# Changing a minibinder against a Roseovarius cupin protein

The target was a cupin domain-containing protein from unclassified Roseovarius.

Target sequence: MPADERPCVVRAGRRRKLSYSGLTSTDYMGFEDHLLSASLDGQLALGMSTYQPGGNSGDELYTHTGEEAGLVIKGQIDLHLDGKVFRLGTGDSFSFAANLPHRYSNPGDSEAQIVWANTPVNLRR

Starting binder sequence: GRRLVEVLELDGSGRVVIDLPDVVLTVQYDPSENRQVIRIDGYEIVIEYDPDSGKTYAYVYKL

Here is the predicted structure of the unmutated complex.
């Protein structure tokens, strides 16, 4: 799509859900993803993940190409990265090479949210 | 019925991102299968290998 025809604004009430298929019974639980980026035609994906208490991005560590970065905007998140666990609170940020195995979980008793970015555009669970 | 909303040529990687107005679907498929049907979020994805062209296509239907 030509750059002058790409949408550039996403209103909070109009965010698209990110849905994932082909996952087994070990799929994520208590977890939703929404796309904050206006299109997928660029080099960046910006998203927001919401985790209910005890929720997670799945039982299994995963990888993808490029880099992932993010910011905890609400609650607590455990970032499981390359054999370590980092407990992050509101305002903490992170970045890492996405070929390192990683996953997220909410260890707290309240809802947690992160805003994350991937480059290049990779939409894994 | 169902309504065809998109057709995509697949690259054989076993994953496709389907960029729809209301949702983005990340679909895993088995590239060795000649035909597969995946249902997700009110969509039906029919994945078929076309032996005439040697290419695999995803036909995306809104249910």
């Amino acid at each position: 799509m030509p750059a002058d025809e790409r949408p550039c604004v996403v209103r909070a009430g109009r965010r698209r859900k990110l849905s994932y298929s082909g996952l087994t019974s070990t799929d994520y639980m208590g977890f939703e993803d929404h796309l904050l980026s206006a299109s997928l035609d660029g080099q960046l994906a910006l998203g927001m993940s919401t985790y209910q208490p005890g929720g997670n991005s799945g039982d299994e560590l995963y990888t993808h190409t490029g880099e992932e970065a993010g910011l905890v905007i609400k609650g607590q998140i455990d970032l499981h990265l390359d054999g370590k666990v980092f407990r992050l609170g509101t305002g903490d940020s992170f970045s890492f090479a996405a070929n390192l195995p990683h996953r997220y979980s909410n260890p707290g008793d309240s809802e947690a949210q992160i805003v994350w970015a991937n480059t290049p555009v990779n939409l894994r669970r | 019925g169902r309504r065809l909303v998109e057709v995509l040529e697949l690259d054989g990687s076993g994953r496709v991102v389907i960029d729809l107005p209301d949702v983005v679907l990340t679909v895993q498929y088995d590239p060795s299968e000649n035909r597969q049907v995946i249902r997700i979020d009110g969509y039906e994805i029919v994945i078929e290998y076309d032996p005439d062209s040697g290419k695999t296509y995803a036909y995306v239907y809104k249910l």

All structures and effects on binding were predicted by computer, not measured in the lab.

## Step 1: Valine 24 to glutamine, glutamine 28 to serine

Changing the binder's valine 24 to glutamine and glutamine 28 to serine was predicted to impair binding severely. In strand 3, Val24 had rested against target Arg16, Leu18 and Leu40 while pairing its backbone with Lys17 and Ser19. The binder's Gln28 had made a backbone hydrogen bond to target Ser21.

The variant could not be placed reliably. A polar glutamine may have suited the leucine patch poorly, but neither change was tested alone. The starting design remained the incumbent, the best design so far and the basis for the next step.

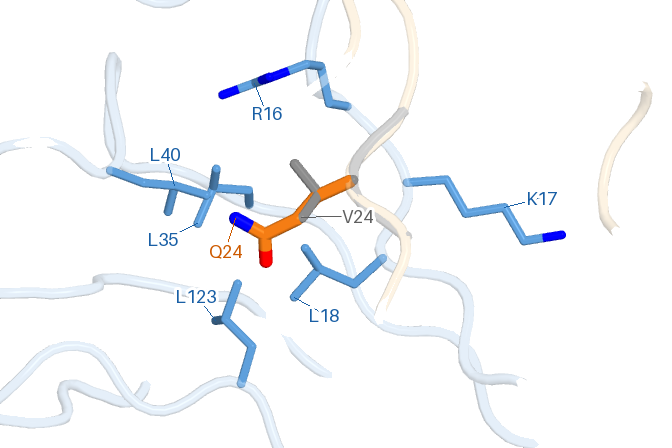
Valine 24 to glutamine is overlaid on the earlier pose near target Arg16, Leu18 and Leu40, with the old side chain gray, the new one orange and target residues blue. The close-ups each come from a single predicted structure, whose polar contacts are dashed; some don't hold up in repeat predictions, and the text doesn't count them.

## Step 2: Threonine 26 to arginine, aspartate 41 to glutamate

Predicted binding held steady on changing threonine 26 to arginine and aspartate 41 to glutamate, and neither was kept. In strand 3, Thr26 had paired its backbone with target Ser19 and Ser21, touched Tyr20 and hydrogen-bonded to the Leu123 backbone. Arginine preserved all this and added packing against target Leu123 and Arg124. In a binder loop, Glu41 retained aspartate's salt bridge to target Lys17 and hydrogen bond to Ser19.

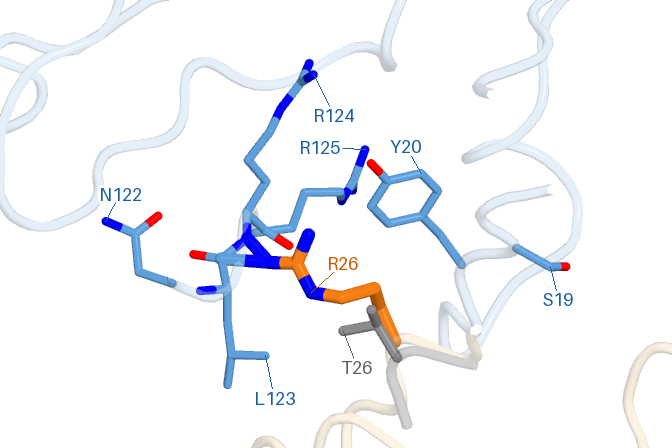
Threonine 26 to arginine is shown beside target Tyr20, Leu123 and Arg124.

## Step 3: Threonine 26 to leucine

Threonine 26 to leucine made little difference to predicted binding and was set aside. Leu26 kept the backbone pairing and lay against target Tyr20 and Leu123, but lost the hydrogen bond to the latter. Elsewhere, binder Asp22 gained a salt bridge to target Arg14, while binder Gln28 and Ile40 lost contacts. Gains and losses may have cancelled.

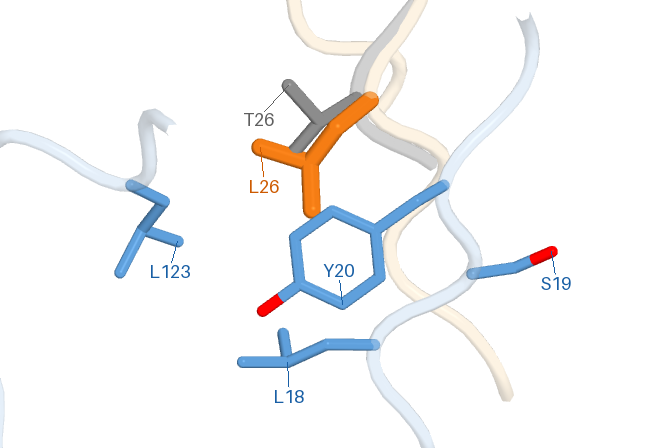
Threonine 26 to leucine appears with target Leu18, Tyr20 and Leu123.

## Step 4: Arginine 15 to glutamate, glutamine 28 to leucine

Together, arginine 15 to glutamate and glutamine 28 to leucine were predicted to impair binding greatly, and were discarded. Arg15, in binder strand 2, had sat near the similarly charged target Arg124, so reversing its charge could in principle have created an attraction. Yet no dependable complex emerged, leaving it unclear whether that reversal or a disturbance of Gln28's bond to target Ser21 mattered more.

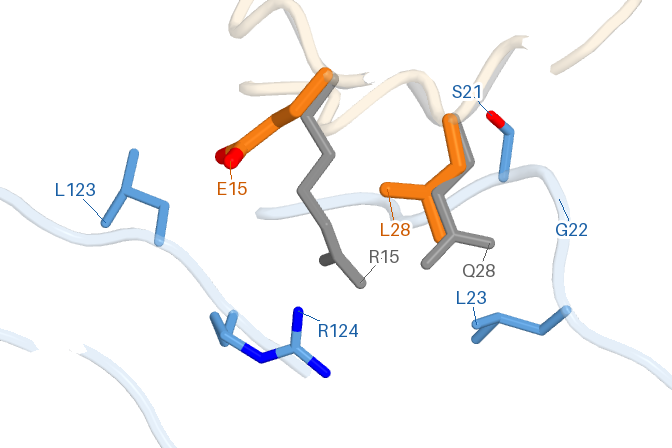
Arginine 15 to glutamate and glutamine 28 to leucine are overlaid on the earlier pose near target Ser21 and Arg124.

## Step 5: Aspartate 41 to glutamine

Aspartate 41 to glutamine was predicted to impair binding, so the incumbent stood. The variant's position on the target was uncertain. A neutral amide could still hydrogen-bond to target Ser19 but could not reproduce aspartate's salt bridge to Lys17, which suggested that the negative charge mattered.

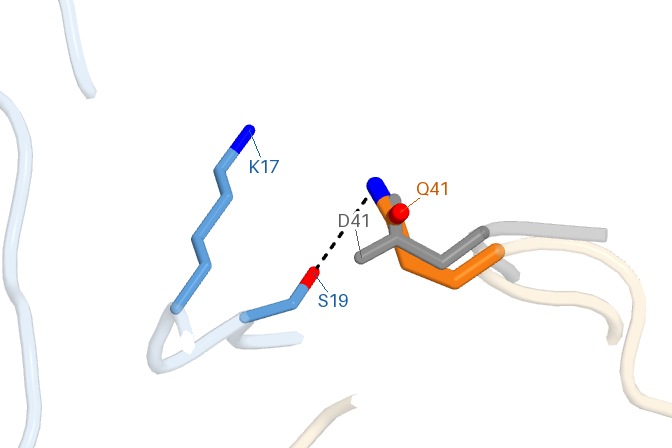
Aspartate 41 to glutamine is shown with target Lys17 and Ser19.

## Step 6: Valine 24 to arginine, threonine 26 to arginine

Changing valine 24 to arginine and threonine 26 to arginine was predicted to impair binding sharply. The pair yielded no trustworthy pose and was dropped. Because Arg26 had been tolerated in step 2, suspicion fell on Arg24, a long, charged replacement for a small side chain beside target Leu18 and Leu40. An effect of the combination remained possible.

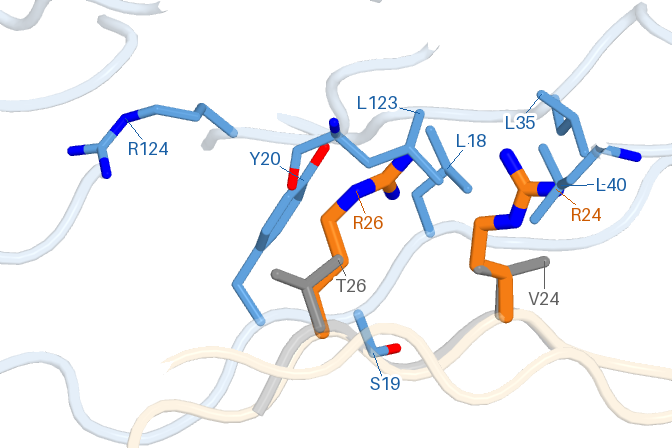
Valine 24 to arginine and threonine 26 to arginine are overlaid on the earlier pose near target Leu18, Tyr20 and Leu40.

## Step 7: Arginine 15 to histidine

Arginine 15 to histidine left predicted binding about level and was not adopted. His15 lay against target Arg124 without the close pairing of positive charges, and binder Thr26 exchanged its hydrogen bond to target Leu123 for packing. The original repulsion had apparently cost little.

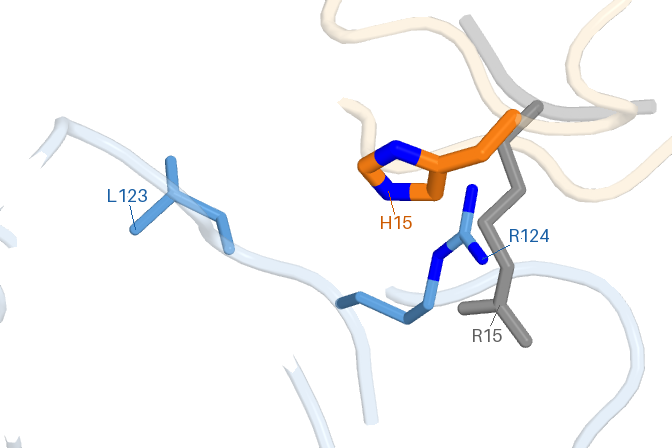
Arginine 15 to histidine appears beside target Leu123 and Arg124.

## Step 8: Valine 23 to isoleucine, isoleucine 40 to methionine

Changing valine 23 to isoleucine and isoleucine 40 to methionine was predicted to improve binding, and this variant became the incumbent. Both residues kept their predecessors' partners: Ile23, in strand 3, touched target Lys17, and Met40, in strand 4, lay across target Ser19, Tyr20 and Ser21. The larger isoleucine or the more flexible methionine may have fitted more closely, but the contacts did not explain the gain, and neither change could be credited alone.

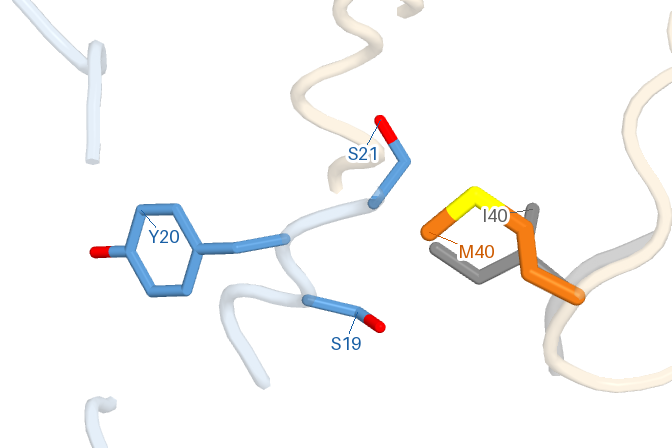
Isoleucine 40 to methionine is shown with target Ser19, Tyr20 and Ser21.

## Step 9: Arginine 15 to glutamate, aspartate 19 to tyrosine

Arginine 15 to glutamate with aspartate 19 to tyrosine was predicted to impair binding severely, and both were rejected. In strand 2, Asp19 had formed a salt bridge with target Arg16 and touched Leu40. The variant could not be positioned with confidence. Tyrosine lacked the charge for that bridge, but Glu15 had also featured in step 4, so either could have been responsible.

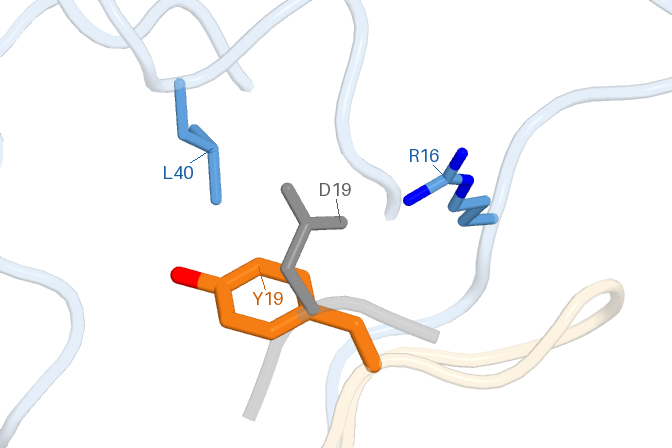
Aspartate 19 to tyrosine appears with target Arg16 and Leu40.

## Step 10: Leucine 25 to isoleucine, aspartate 41 to valine

A large impairment of binding was predicted for leucine 25 to isoleucine with aspartate 41 to valine, and the incumbent stayed. Residue 25, in strand 3, only grazed target Ser19 before and after. Val41 made no lasting contact, giving up the bonds to target Lys17 and Ser19, and binder Thr26 and Gln28 also lost contacts. This agreed with a need for an acid at position 41, although Ile25 may have contributed.

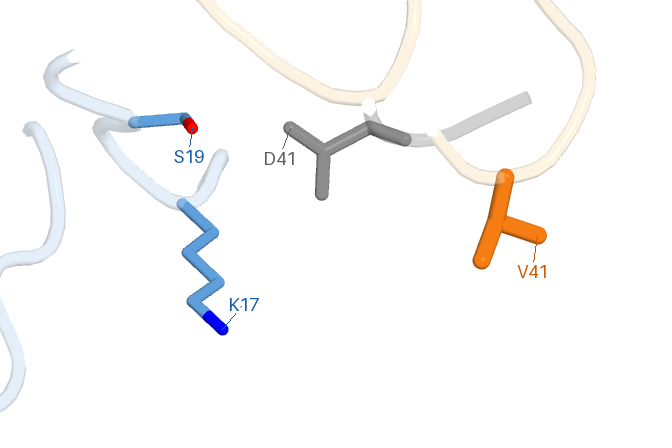
Aspartate 41 to valine is shown near target Lys17 and Ser19.

## Step 11: Glutamine 28 to glutamate

Glutamine 28 to glutamate was predicted to impair binding greatly and was discarded. In the incumbent, Gln28 had hydrogen-bonded both to target Ser21 and to the backbone of Arg125. Glutamate has nearly the same shape, but carries a charge and lacks the amide's hydrogen-bond donor. Either difference might have mattered; without a reliable pose, the cause stayed open.

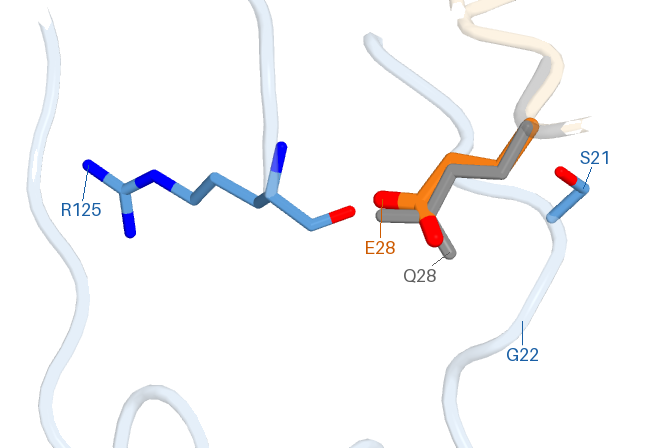
Glutamine 28 to glutamate is overlaid on the earlier pose near target Ser21, Gly22 and Arg125.

## Step 12: Aspartate 41 to glutamate

Changing aspartate 41 to glutamate had no clear effect on predicted binding, so aspartate remained. Glu41 preserved the salt bridge to target Lys17 and the hydrogen bond to Ser19, and added packing against that serine. Set beside the glutamine of step 5, this suggested that charge counted for more than length.

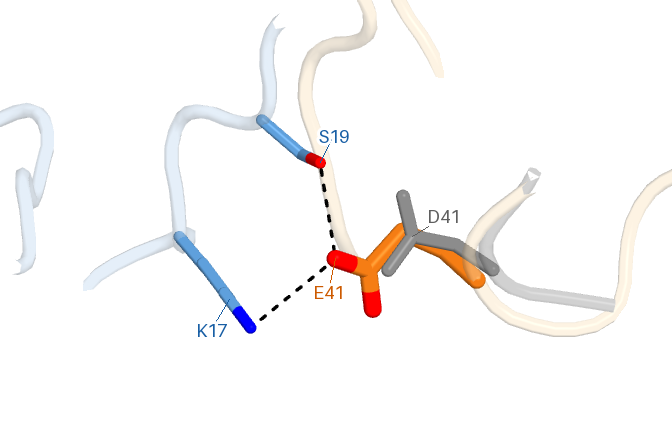
Aspartate 41 to glutamate appears beside target Lys17 and Ser19.

## Step 13: Isoleucine 23 to methionine, aspartate 41 to methionine

Isoleucine 23 to methionine and aspartate 41 to methionine were jointly predicted to impair binding, and neither was kept. Where Ile23 had rested on target Lys17, Met23 merely brushed it and Arg16. Met41 lay against target Lys17 and Ser19 without aspartate's polar bonds. Looser packing and the missing salt bridge were both plausible causes.

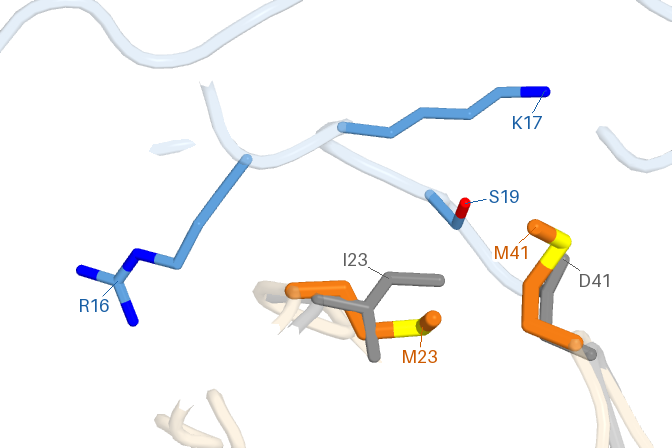
Isoleucine 23 to methionine and aspartate 41 to methionine are shown with target Arg16, Lys17 and Ser19.

## Step 14: Leucine 25 to glutamine

Leucine 25 to glutamine was predicted to impair binding and was dropped. Both side chains had only marginal contact with target Ser19, yet binder Asp41 lost its salt bridge to target Lys17, and binder Gln28 its bond to target Arg125. The effect therefore seemed indirect: the hydrophobic leucine may have helped hold the binder's sheet in shape.

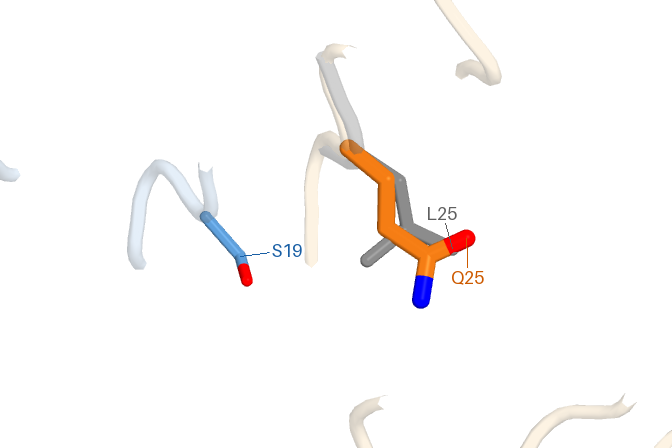
Leucine 25 to glutamine appears near target Ser19.

## Step 15: Valine 27 to glutamine

Changing valine 27 to glutamine was predicted to impair binding sharply, leaving the incumbent in place. Val27, in strand 3, had scarcely reached target Ser21, whereas glutamine packed against it, so the contacts did not account for the loss. Valine favors β-strands, and a polar replacement may have unsettled the binder's own fold.

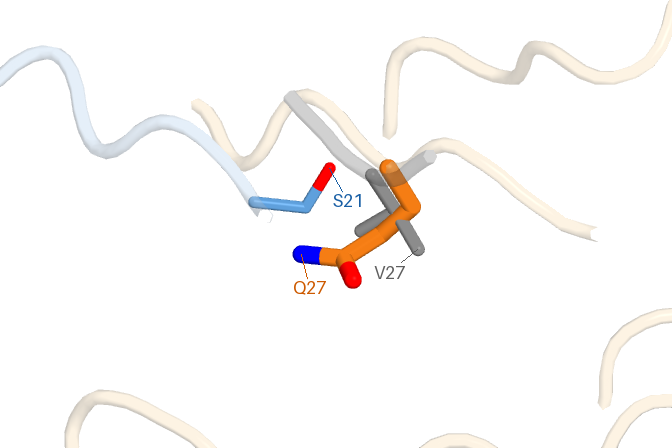
Valine 27 to glutamine is shown beside target Ser21.

## Step 16: Arginine 15 to leucine

Predicted binding was essentially unchanged by arginine 15 to leucine, which was not carried forward. Leu15 kept arginine's packing against target Arg124 and removed the charge repulsion. As with histidine, relieving it brought no evident benefit.

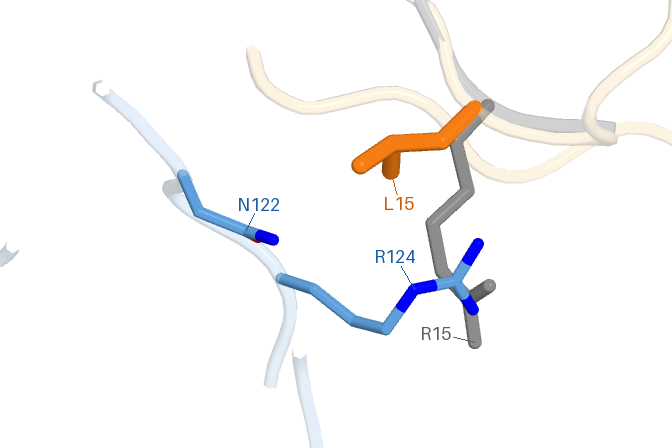
Arginine 15 to leucine appears with target Asn122 and Arg124.

## Step 17: Leucine 20 to isoleucine, leucine 25 to tyrosine

The combination of leucine 20 to isoleucine and leucine 25 to tyrosine was predicted to impair binding severely and was rejected. Leu20, in strand 2, had made a backbone hydrogen bond to target Arg16, and binder Leu25 had hardly met the target. No credible pose was obtained. Since neither side chain had contributed much direct contact, disturbed packing within the binder was one possible explanation.

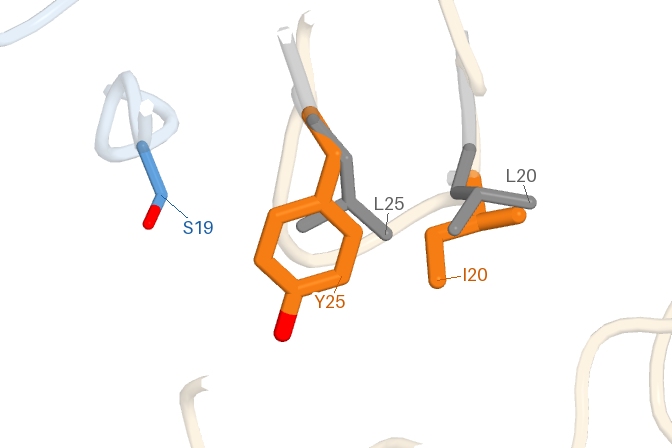
Leucine 20 to isoleucine and leucine 25 to tyrosine are shown with target Ser19.

## Step 18: Valine 24 to leucine, leucine 25 to phenylalanine

Valine 24 to leucine with leucine 25 to phenylalanine was predicted to impair binding, so the incumbent held. Leu24 kept the backbone pairing and the contacts with target Leu18 and Leu40, while trading Arg16 for Leu123. Phe25 settled against target Ser19, and binder Asp22 gained a backbone bond to target Lys17. Despite these new contacts, the extra bulk at either position may have strained the fit.

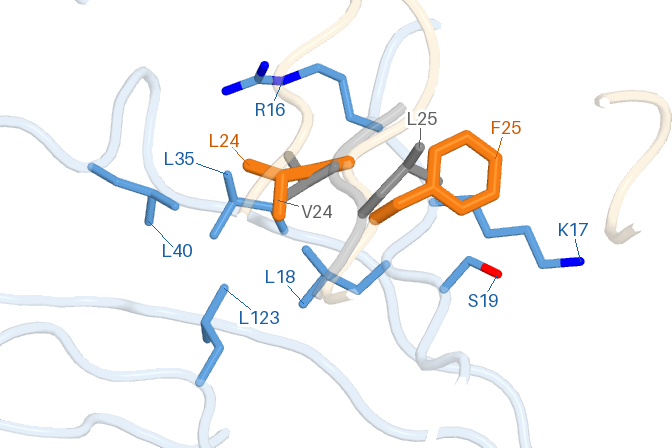
Valine 24 to leucine and leucine 25 to phenylalanine appear with target Leu18, Ser19, Leu40 and Leu123.

## Step 19: Threonine 26 to isoleucine

Threonine 26 to isoleucine was predicted to improve binding greatly, and the variant became the incumbent. Ile26 retained the backbone pairing with target Ser19 and Ser21 and the packing against Tyr20 and Leu123, and it also reached Leu18. Threonine's hydrogen bond to the target Leu123 backbone disappeared, as did binder Gln28's to target Arg125.

Isoleucine shares threonine's strand-favoring branch at the β-carbon but is wholly nonpolar. It probably filled this hydrophobic patch while supporting the strand. Arginine and leucine, tried on the earlier incumbent, lacked that branch, and neither had packed against target Leu18.

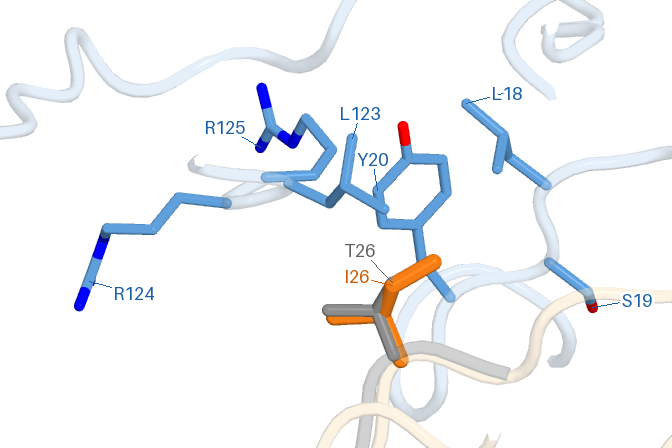
Threonine 26 to isoleucine is shown among target Leu18, Tyr20 and Leu123.

## The final design and what the target favored

The best design came from step 19 and carried three changes: valine 23 to isoleucine, threonine 26 to isoleucine and isoleucine 40 to methionine. It was predicted to bind far better than the start, with a confidently modelled interface.

Final binder sequence: GRRLVEVLELDGSGRVVIDLPDIVLIVQYDPSENRQVIRMDGYEIVIEYDPDSGKTYAYVYKL

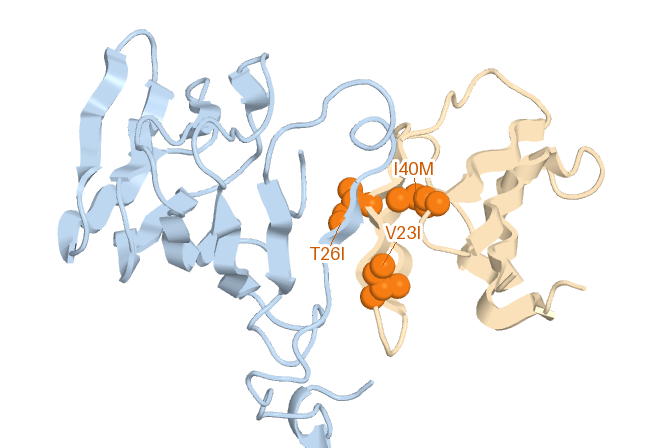
The whole final complex is shown with the target pale blue, the binder pale orange and the side chains that differ from the start as orange spheres.

The predictions favored a binder strand paired through the backbones of residues 24 and 26 with target Lys17, Ser19 and Ser21. Nonpolar, β-branched side chains did best at both positions: Val24 against target Leu18 and Leu40, and Ile26 against target Leu18, Tyr20 and Leu123. Binder Ile23 and Met40, favored as a pair, supplied the neighboring packing.

Around this core, the predictions preferred aspartate or glutamate at binder position 41, facing target Lys17, and glutamine at position 28, beside target Ser21. Binder Asp19 and the Leu20 backbone held target Arg16, though neither position was changed alone. Position 15 accepted arginine, histidine or leucine.

The clearest changes to avoid were glutamate at binder position 28 and glutamine at 25, 27 or 41, each predicted to impair binding by itself. Polar or larger residues at 24, aromatic residues at 25 and glutamate at 15 were disfavored too, but were seen only in combinations. Binder Leu25 and Val27 were best left alone despite their slight contact with the target, and extra contacts did not by themselves mean better predicted binding.